The target is a glutathione S-transferase from Mucorales fungi, a member of an enzyme family that attaches glutathione to reactive compounds. Its binding site here spans several helices and loops, and the binder is a nanobody of 119 residues.

Target sequence: MSNLKLYTFPPSLWASVPRLLIAEKHIKDIEYATIDLSKAENFSPSYLEINPNHTVPALEITDKNGRKTFLDDSIQVCDYLDQVSGEPRLYRADKSADIDAYLNEMHGKADVGNPLFFTSKDDAELAGKKGTIVPFLEGRIEGWRKYKQEAPQHQQLYDQNIQATQAMIDAYTGKADPKNMYETSRQCWAAAEAFMDKSEQILGRSSGEWLFGEYSLADVHLTSYMFRMLLVKKPEEVFEGRPKLKAYYERVQKRSSFAATFS

Starting nanobody: QVQLVESGGGLVQAGGSLRLSCGASGTGFILLNSGWYRQASGKQRELVASITPGGSTNYADSVKGRFTISRDNAKNTVYLQMNSLKPEDTAVYYCKAVIQFFVSVGNYWGQGTQVTVSS

A model of the two together, with the target as the first chain:
């Protein structure tokens, strides 16, 4: 049996998806390693050696011969974990095209939950978020500065991230005009709304309580997506015009996996 | 927001060629490591080829010598030239890219393009 090590960060949107799946399927014998994104640990020299893409979640799979495989993407991690944990399979072969298309949109043009977390849409939201966002971003800059001293071969990567992150801090602290950040936040919310409207429509034609009838990987990913939307927006903004999605979210909140992942 | 759009798929006879394109659109993003994955019905996604911003490439053994990945950084576009196609190359081909968007880095997927190789 392969040894499984999940690199994760509990507050992370996409890293929560494998954890939710593990709870849903009662998967045992997972080793966890926390990668603290508030300290830029995903860019540490040691983590870059195993995941050059510096993403979480990532799954390290060690086979019986000691050979290691890394999956650095939440869709791929969840597909693997669902397959090796057996029945019931949450990747439904009879719904595979629907599940794949839905997840690709969620993890493509609708993948805006992190930008929505970090940006603000206007002065009021900026004022309310500044006290949380700026310290988080400053912690990342401190991490990159530390790693730059330890691993000069990654200097360009660290400098690029420091520069981009300082620009956002400047927008929050009045050193730069936040107009472009506000526009980006509004465009991201429009993309999230379009995706939630599609989810509402899918629920309206579902043969059961879940997106594609029976509970599937699509519901696992949507649960984490909706948790993030409700973290960044008020319930009335999330559910206006989406009563089926609202009832849906109440149903996922009653699942034991929800409490195990998000409490 | 950022969007990946694939094109160039279709039906081709064995031994033929196709060229896939993946364009990244949006503002305020940096396209990092990019690649092509494929998924036959009911199977897991498998890497076909990947390319770094600097041009270093990697290929699955099953496609080495037949497929070539390339990128045009000025156009934010990644290409997959597929030669000597076989029926076992039949799959949905997905573009996947690591994208930095503001202060966040993550994996982005396109919607895919179908490649069907008939005997």
């Amino acid at each position: 049996m392969s040894n499984l090590k999940l690199y994760t960060f509990p507050p992370s949107l996409w890293a929560s998806v494998p954890r939710l799946l593990i709870a849903e399927k009662h998967i045992k014998d997972i080793e966890y390693a926390t990668i603290d994104l508030s300290k830029a640990e995903n860019f540490s020299p040691s983590y870059l050696e195993i995941n050059p893409n510096h993403t979480v979640p990532a799954l390290e799979i060690t086979d019986k011969n000691g050979r290691k495989t890394f999956l650095d993407d939440s869709i791929q991690v969840c597909d693997y974990l669902d397959q090796v944990s057996g029945e019931p399979r949450l990747y439904r072969a009879d719904k595979s095209a629907d599940i794949d298309a839905y997840l690709n949109e969620m993890h493509g043009k609708a993948d805006v939950g992190n930008p929505l977390f970090f940006t603000s849409k206007d002065d009021a939201e900026l004022a309310g978020k500044k006290g949380t966002i700026v310290p988080f971003l400053e912690g990342r800059i401190e991490g990159w500065r530390k790693y730059k001293q330890e691993a000069p071969q990654h200097q360009q990567l660290y400098d690029q991230n420091i520069q981009a992150t300082q620009a956002m801090i400047d927008a929050y602290t009045g050193k730069a005009d936040p107009k472009n950040m506000y526009e980006t936040s509004r465009q991201c919310w429009a993309a999230a709304e379009a995706f939630m409207d599609k989810s509402e429509q899918i629920l309206g034609r579902s043969s059961g309580e879940w997106l594609f009838g029976e509970y599937s990987l699509a519901d696992v990913h949507l649960t984490s997506y909706m948790f993030r939307m409700l973290l960044v927006k008020k319930p009335e903004e999330v559910f206006e015009g989406r009563p089926k999605l609202k009832a849906y979210y109440e149903r996922v909140q009653k699942r034991s996996s929800f409490a195990a992942t998000f409490s | 927001q950022v969007q990946l759009v694939e094109s160039g798929g279709g039906l081709v006879q064995a031994g033929g060629s196709l060229r896939l394109s993946c364009g990244a659109s949006g503002t305020g993003f940096i396209l990092l490591n990019s690649g092509w994955y494929r998924q036959a019905s009911g199977k897991q996604r498998e890497l076909v080829a990947s390319i770094t911003p600097g041009g270093s490439t990697n290929y699955a053994d099953s496609v080495k010598g037949r497929f070539t990945i390339s990128r045009d950084n000025a156009k934010n576009t990644v290409y997959l030239q597929m030669n000597s196609l076989k029926p076992e190359d039949t799959a949905v081909y997905y573009c996947k890219a690591v994208i930095q968007f503001f202060v966040s880095v993550g994996n982005y997927w396109g919607q895919g393009t179908q490649v069907t190789v008939s005997s």

Every structure and binding outcome below is computed, not measured. Numbering runs sequentially along each chain and follows no antibody scheme.

At the start, the binder's CDR3 loop lays Phe101, Phe102 and Val103 on a largely nonpolar target patch that includes Pro115, Phe118 and Met168. The loop's flanks and the adjoining framework meet a more polar area around the target's Asp72, Asp73, Asn104 and Asp111. Each variant is made from the incumbent, the best design so far, and compared with it.

## Variant 1: position 108

The tyrosine 108 to arginine variant should bind less tightly than the incumbent, according to the prediction. The binder's Tyr108 packs on the target's Gly108 and Asp111 and hydrogen-bonds to the Asp111 backbone. Arginine keeps all this and adds a salt bridge to Asp111, so the contacts do not explain the loss. Perhaps a flat ring suits this surface better than a flexible chain.

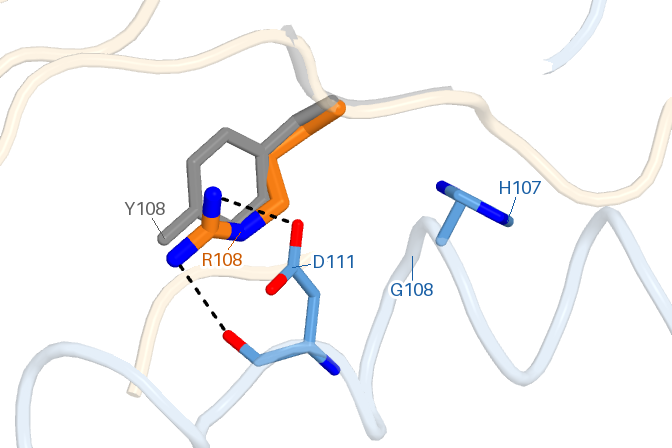
Tyrosine 108 to arginine beside the target's Gly108 and Asp111, with the old side chain gray, the new one orange and target residues blue. In every panel, a dashed line is a polar contact in that particular model; the description keeps to bonds found in a majority of the models.

## Variant 2: position 96

With lysine 96 mutated to aspartate, modelled binding drops sharply. The binder's Lys96 forms a salt bridge with the target's Asp72, and the variant finds no reliable pose. The likely cause is that a negative charge now faces an acidic loop.

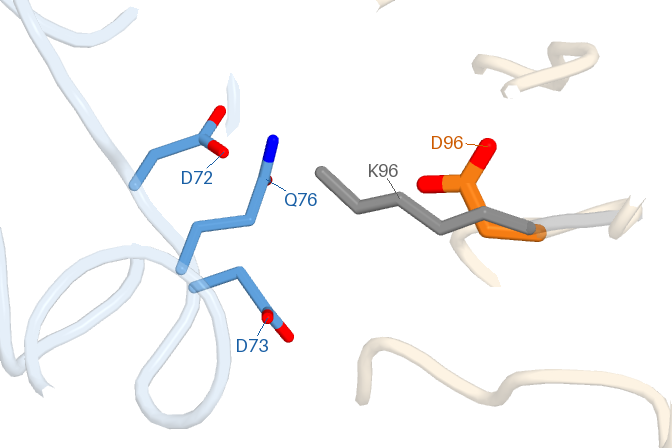
Lysine 96 to aspartate, overlaid on the earlier pose, near the target's Asp72, Asp73 and Gln76.

## Variant 3: positions 101 and 108

Changing phenylalanine 101 to tryptophan and tyrosine 108 to valine is expected to leave a weaker binder. Tryptophan touches the same target residues as phenylalanine: Pro115, Thr184 and Cys188. Valine loses the contacts with the target's Asp111, and the binder's Phe102 slips off the target's Thr119 and Met181. Either mutation could be responsible.

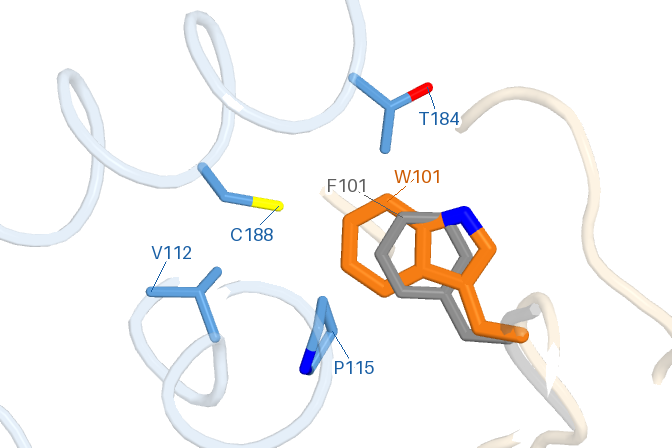
Phenylalanine 101 to tryptophan among the target's Pro115, Thr184 and Cys188.

## Variant 4: positions 33, 104, 106 and 107

This variant combines asparagine 33 to leucine, serine 104 to asparagine, glycine 106 to leucine and asparagine 107 to leucine. The predicted effect is strongly detrimental, with no dependable pose. Leucine side chains cannot replace the hydrogen bonds from the binder's Asn33 to the target's Asn53, or from its Asn107 to the target's Asp72 backbone. The binder's Ser104 and Gly106 only graze the target, but we cannot apportion blame among four mutations.

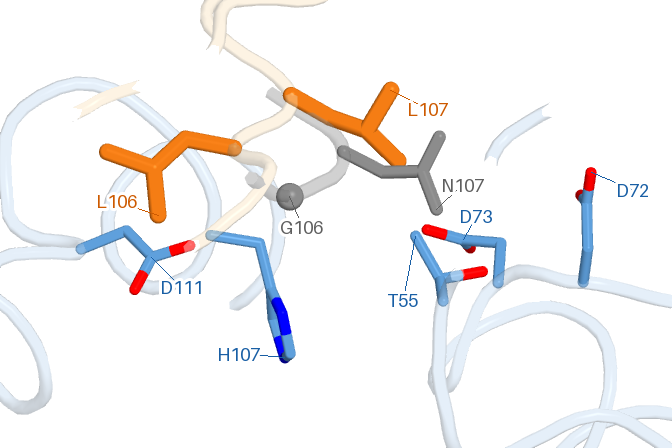
Asparagine 107 to leucine and glycine 106 to leucine near the target's Thr55, Asp72, Asp73 and Asp111.

## Variant 5: position 102

The phenylalanine 102 to valine variant looks like a worse binder in the model. The binder's Phe102 reaches the target's Thr119, Met168 and Met181. With valine the nanobody adopts a different pose, in which this residue packs on the target's Phe118 and Met168 and its backbone hydrogen-bonds to Arg140. A short side chain that branches beside the backbone may fit the original seat poorly.

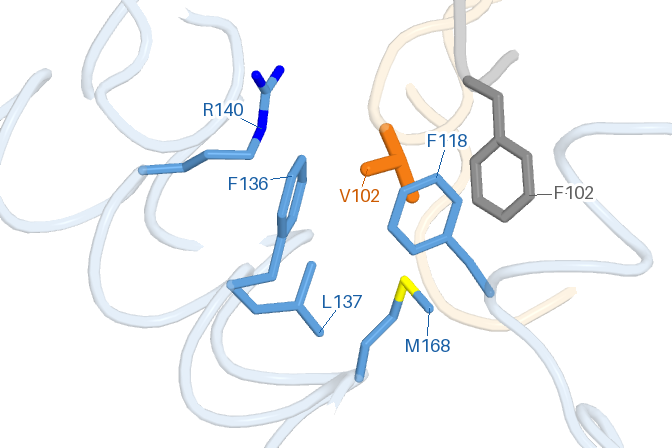
Phenylalanine 102 to valine, with the old binder overlaid on the new pose, near the target's Phe118, Arg140 and Met168.

## Variant 6: position 98

The valine 98 to threonine variant should, by prediction, bind far less tightly. The binder's Val98 packs on the target's Asn53, and with threonine no convincing pose emerges. The two side chains have nearly the same shape, so the hydroxyl may be costly to bury or may disturb the loop.

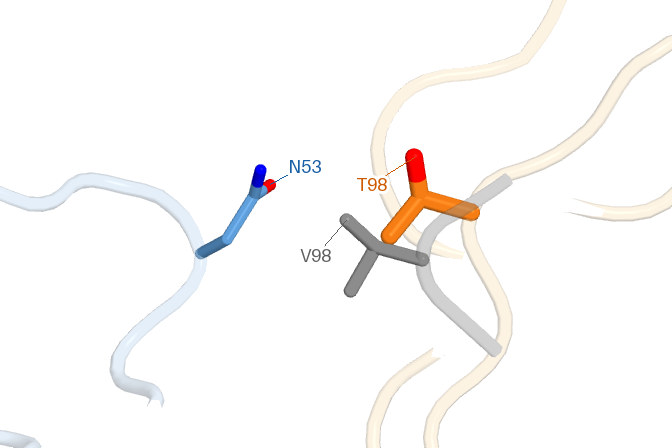
Valine 98 to threonine beside the target's Asn53.

## Variant 7: positions 102 and 107

With phenylalanine 102 to leucine and asparagine 107 to leucine, modelled binding rises. The binder's Leu102 retains only the target's Met168. Its Leu107 gives up a hydrogen bond but packs on the target's Thr55, Asp72 and Asp73, while its Lys96 gains a hydrogen bond to the target's Gln76. Neither mutation can be credited alone, though leucine at 107 is evidently tolerable in this setting. Both carry forward into the new incumbent.

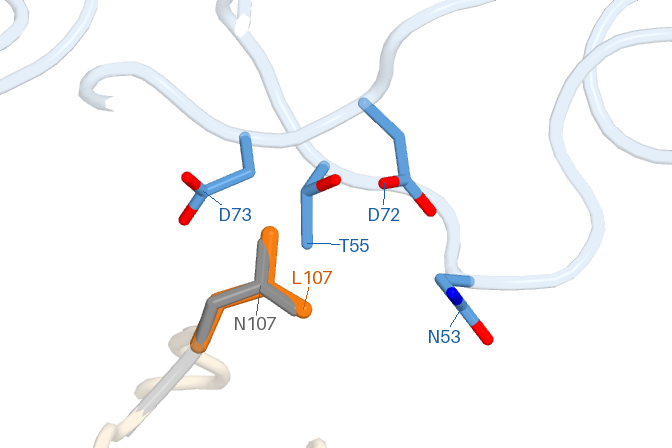
Asparagine 107 to leucine near the target's Thr55, Asp72 and Asp73.

## Variant 8: positions 102 and 107

Changing leucine 102 to isoleucine and leucine 107 to methionine is predicted to leave a much weaker binder. Isoleucine adds the target's Thr119 to Met168, methionine trades the target's Thr55 for Asn53, and the binder's Val103 loses the target's Leu137. These modest changes hardly explain so large a drop. Isoleucine branches early, like valine, which may again be unwelcome at 102.

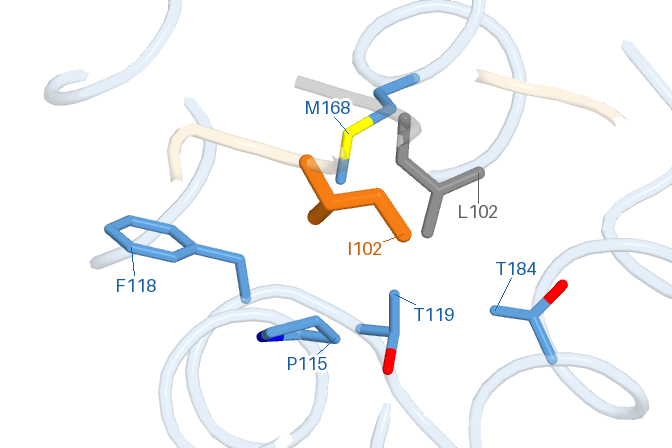
Leucine 102 to isoleucine near the target's Thr119, Met168 and Thr184.

## Variant 9: position 100

The computed effect of glutamine 100 to arginine is favorable. The binder's Gln100 hydrogen-bonds to the target's Asn161, whereas arginine only brushes Asn161 and Ala164. The benefit may be indirect: the binder's Arg45 gains a salt bridge to the target's Asp100, and its Leu102 reaches the target's Thr184, although its Tyr108 loses a hydrogen bond. Arg100 joins the incumbent.

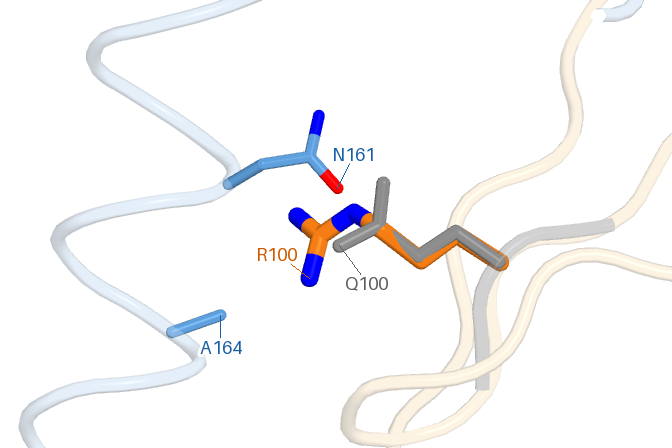
Glutamine 100 to arginine beside the target's Asn161 and Ala164.

## Variant 10: positions 98, 103, 107 and 108

The variant with valine 98 to phenylalanine, valine 103 to leucine, leucine 107 to phenylalanine and tyrosine 108 to arginine looks like a far worse binder in the model. The pose shifts. Both phenylalanines find contacts and arginine forms a salt bridge with the target's Asp111, but position 103 loses its packing on the target's Phe118 and its backbone hydrogen bond to Arg140. Framework hydrogen bonds to the target's Asp79 and Tyr91 also disappear. The added bulk plausibly pushes the binder out of register.

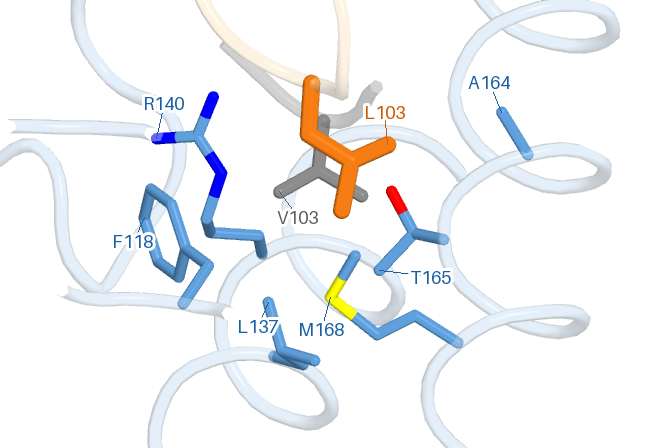
Valine 103 to leucine among the target's Phe118, Arg140, Thr165 and Met168.

## Variant 11: positions 104 and 106

The variant with serine 104 to aspartate and glycine 106 to aspartate should bind less tightly, as modelled. Both positions previously offered little contact. The binder's Asp104 now hydrogen-bonds to the target's Asn114 and forms a salt bridge with Arg140. Its Asp106 hydrogen-bonds to the target's Trp14 but lies close to Asp111. Repulsion there, and the cost of stripping water from two carboxylates, may outweigh the new bonds.

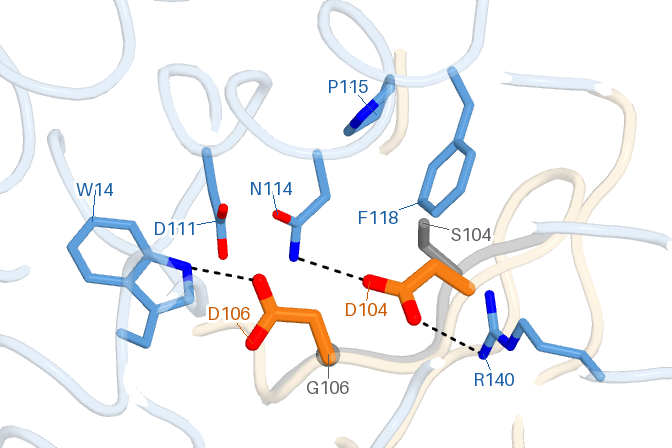
Serine 104 to aspartate and glycine 106 to aspartate near the target's Trp14, Asp111, Asn114 and Arg140.

## Variant 12: positions 98, 102, 103 and 108

With valine 98 to leucine, leucine 102 to threonine, valine 103 to tryptophan and tyrosine 108 to leucine, predicted binding falls steeply, and no trustworthy pose remains. All four original residues pack on the target. Tryptophan may overfill the space by the target's Phe118 and Met168, and threonine brings a hydroxyl to a nonpolar patch, but the causes cannot be separated.

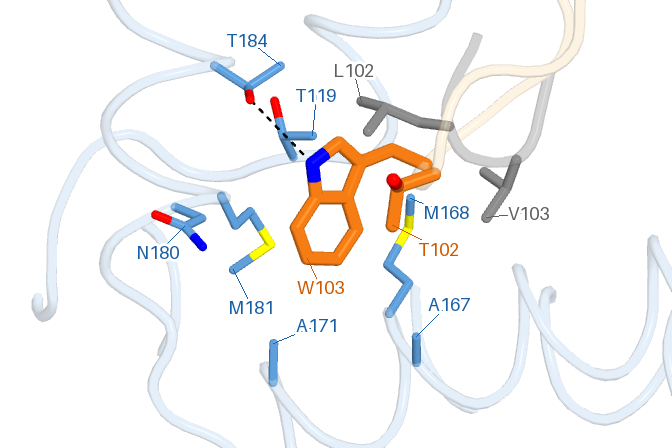
Valine 103 to tryptophan and leucine 102 to threonine near the target's Met168, Met181 and Thr184.

## Variant 13: position 108

Changing tyrosine 108 to leucine alone is expected to leave a weaker binder. Leucine keeps the target's Gly108 but loses Asp111, and the salt bridge from the binder's Arg45 to the target's Asp100 disappears. Taken with the arginine result, this suggests that neither charge nor aliphatic bulk replaces the tyrosine ring.

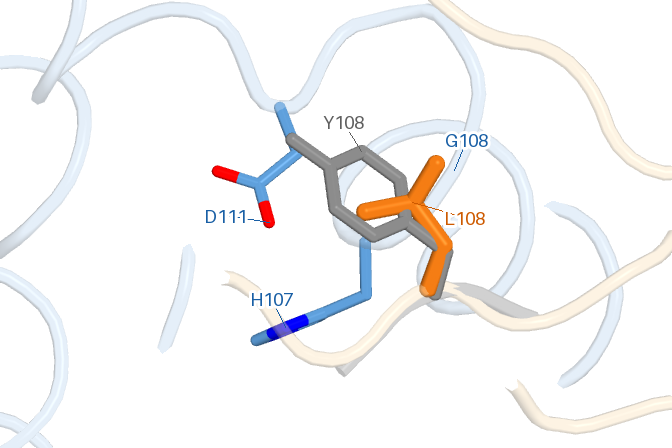
Tyrosine 108 to leucine beside the target's Gly108 and Asp111.

## Variant 14: position 28

The predicted effect of glycine 28 to phenylalanine is severely detrimental, and the variant has no reliable pose. The binder's Gly28, in CDR1, makes no consistent target contact, so contacts offer no explanation. The loop may need a backbone shape that glycine adopts most easily.

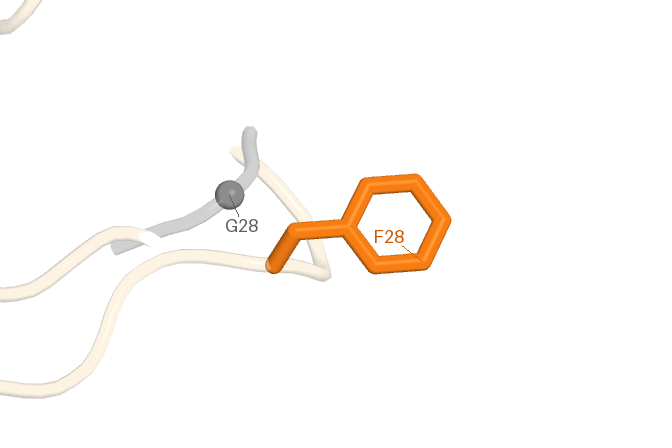
Glycine 28 to phenylalanine, overlaid on the earlier pose, with no target residue near enough to draw.

## Variant 15: positions 53, 105, 106 and 107

The variant with proline 53 to glutamate, valine 105 to serine, glycine 106 to asparagine and leucine 107 to asparagine looks like a better binder in the model. The binder's position 53 has no lasting target contact before or after, and Ser105 only skims the target's His54, where valine packed.

The binder's Asn106 hydrogen-bonds to the target's Asp111 and Asn114. Its restored Asn107 bonds to the target's Asp72 backbone and Asp73, and its Tyr108 regains the bond to the Asp111 backbone. Neutral amides can donate hydrogen bonds to acidic residues without repulsion, which may explain the gain, though no mutation is isolated. All four carry forward.

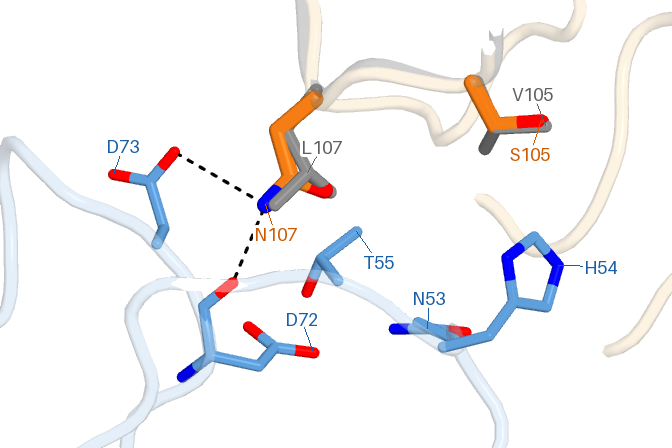
Leucine 107 to asparagine and valine 105 to serine near the target's His54, Asp72 and Asp73.

## What the target wants

Variant 15 is the best design overall, with a confidently modelled interface and predicted binding far better than at the start. It differs from the starting nanobody by Glu53, Arg100, Leu102, Ser105 and Asn106.

Final nanobody: QVQLVESGGGLVQAGGSLRLSCGASGTGFILLNSGWYRQASGKQRELVASITEGGSTNYADSVKGRFTISRDNAKNTVYLQMNSLKPEDTAVYYCKAVIRFLVSSNNYWGQGTQVTVSS

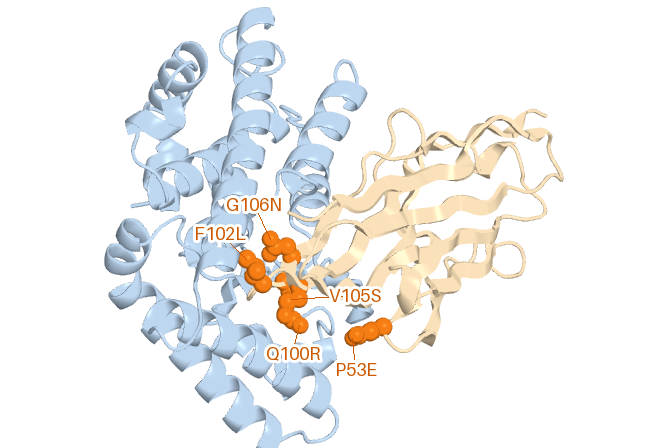
The final complex, with the target pale blue, the binder pale orange and side chains that differ from the start as orange spheres.

On the nonpolar patch, the predictions favor moderately sized hydrophobic residues: the binder's Phe101 against the target's Pro115 and Cys188, Leu102 against Met168 and Thr184, and Val103 against Phe118, Leu137 and Met168.

On the polar side, they favor the binder's Lys96 opposite the target's Asp72, Val98 on Asn53, and the Tyr108 ring over Gly108 and Asp111. The best design places neutral hydrogen-bond donors at binder positions 106 and 107, although leucine is also workable at 107. Arginine is preferred to glutamine at binder position 100 despite little direct contact. The framework's Gln44, Arg45 and Trp109 also carry the interface, but none is varied.

The predictions argue against negative charge facing the target's Asp72 or Asp111, a hydroxyl at binder position 98, early-branching side chains at 102, and phenylalanine in place of Gly28. Variants that enlarge 101 or 103 also fare worse, though always alongside other mutations. Extra contacts alone do not guarantee better predicted binding.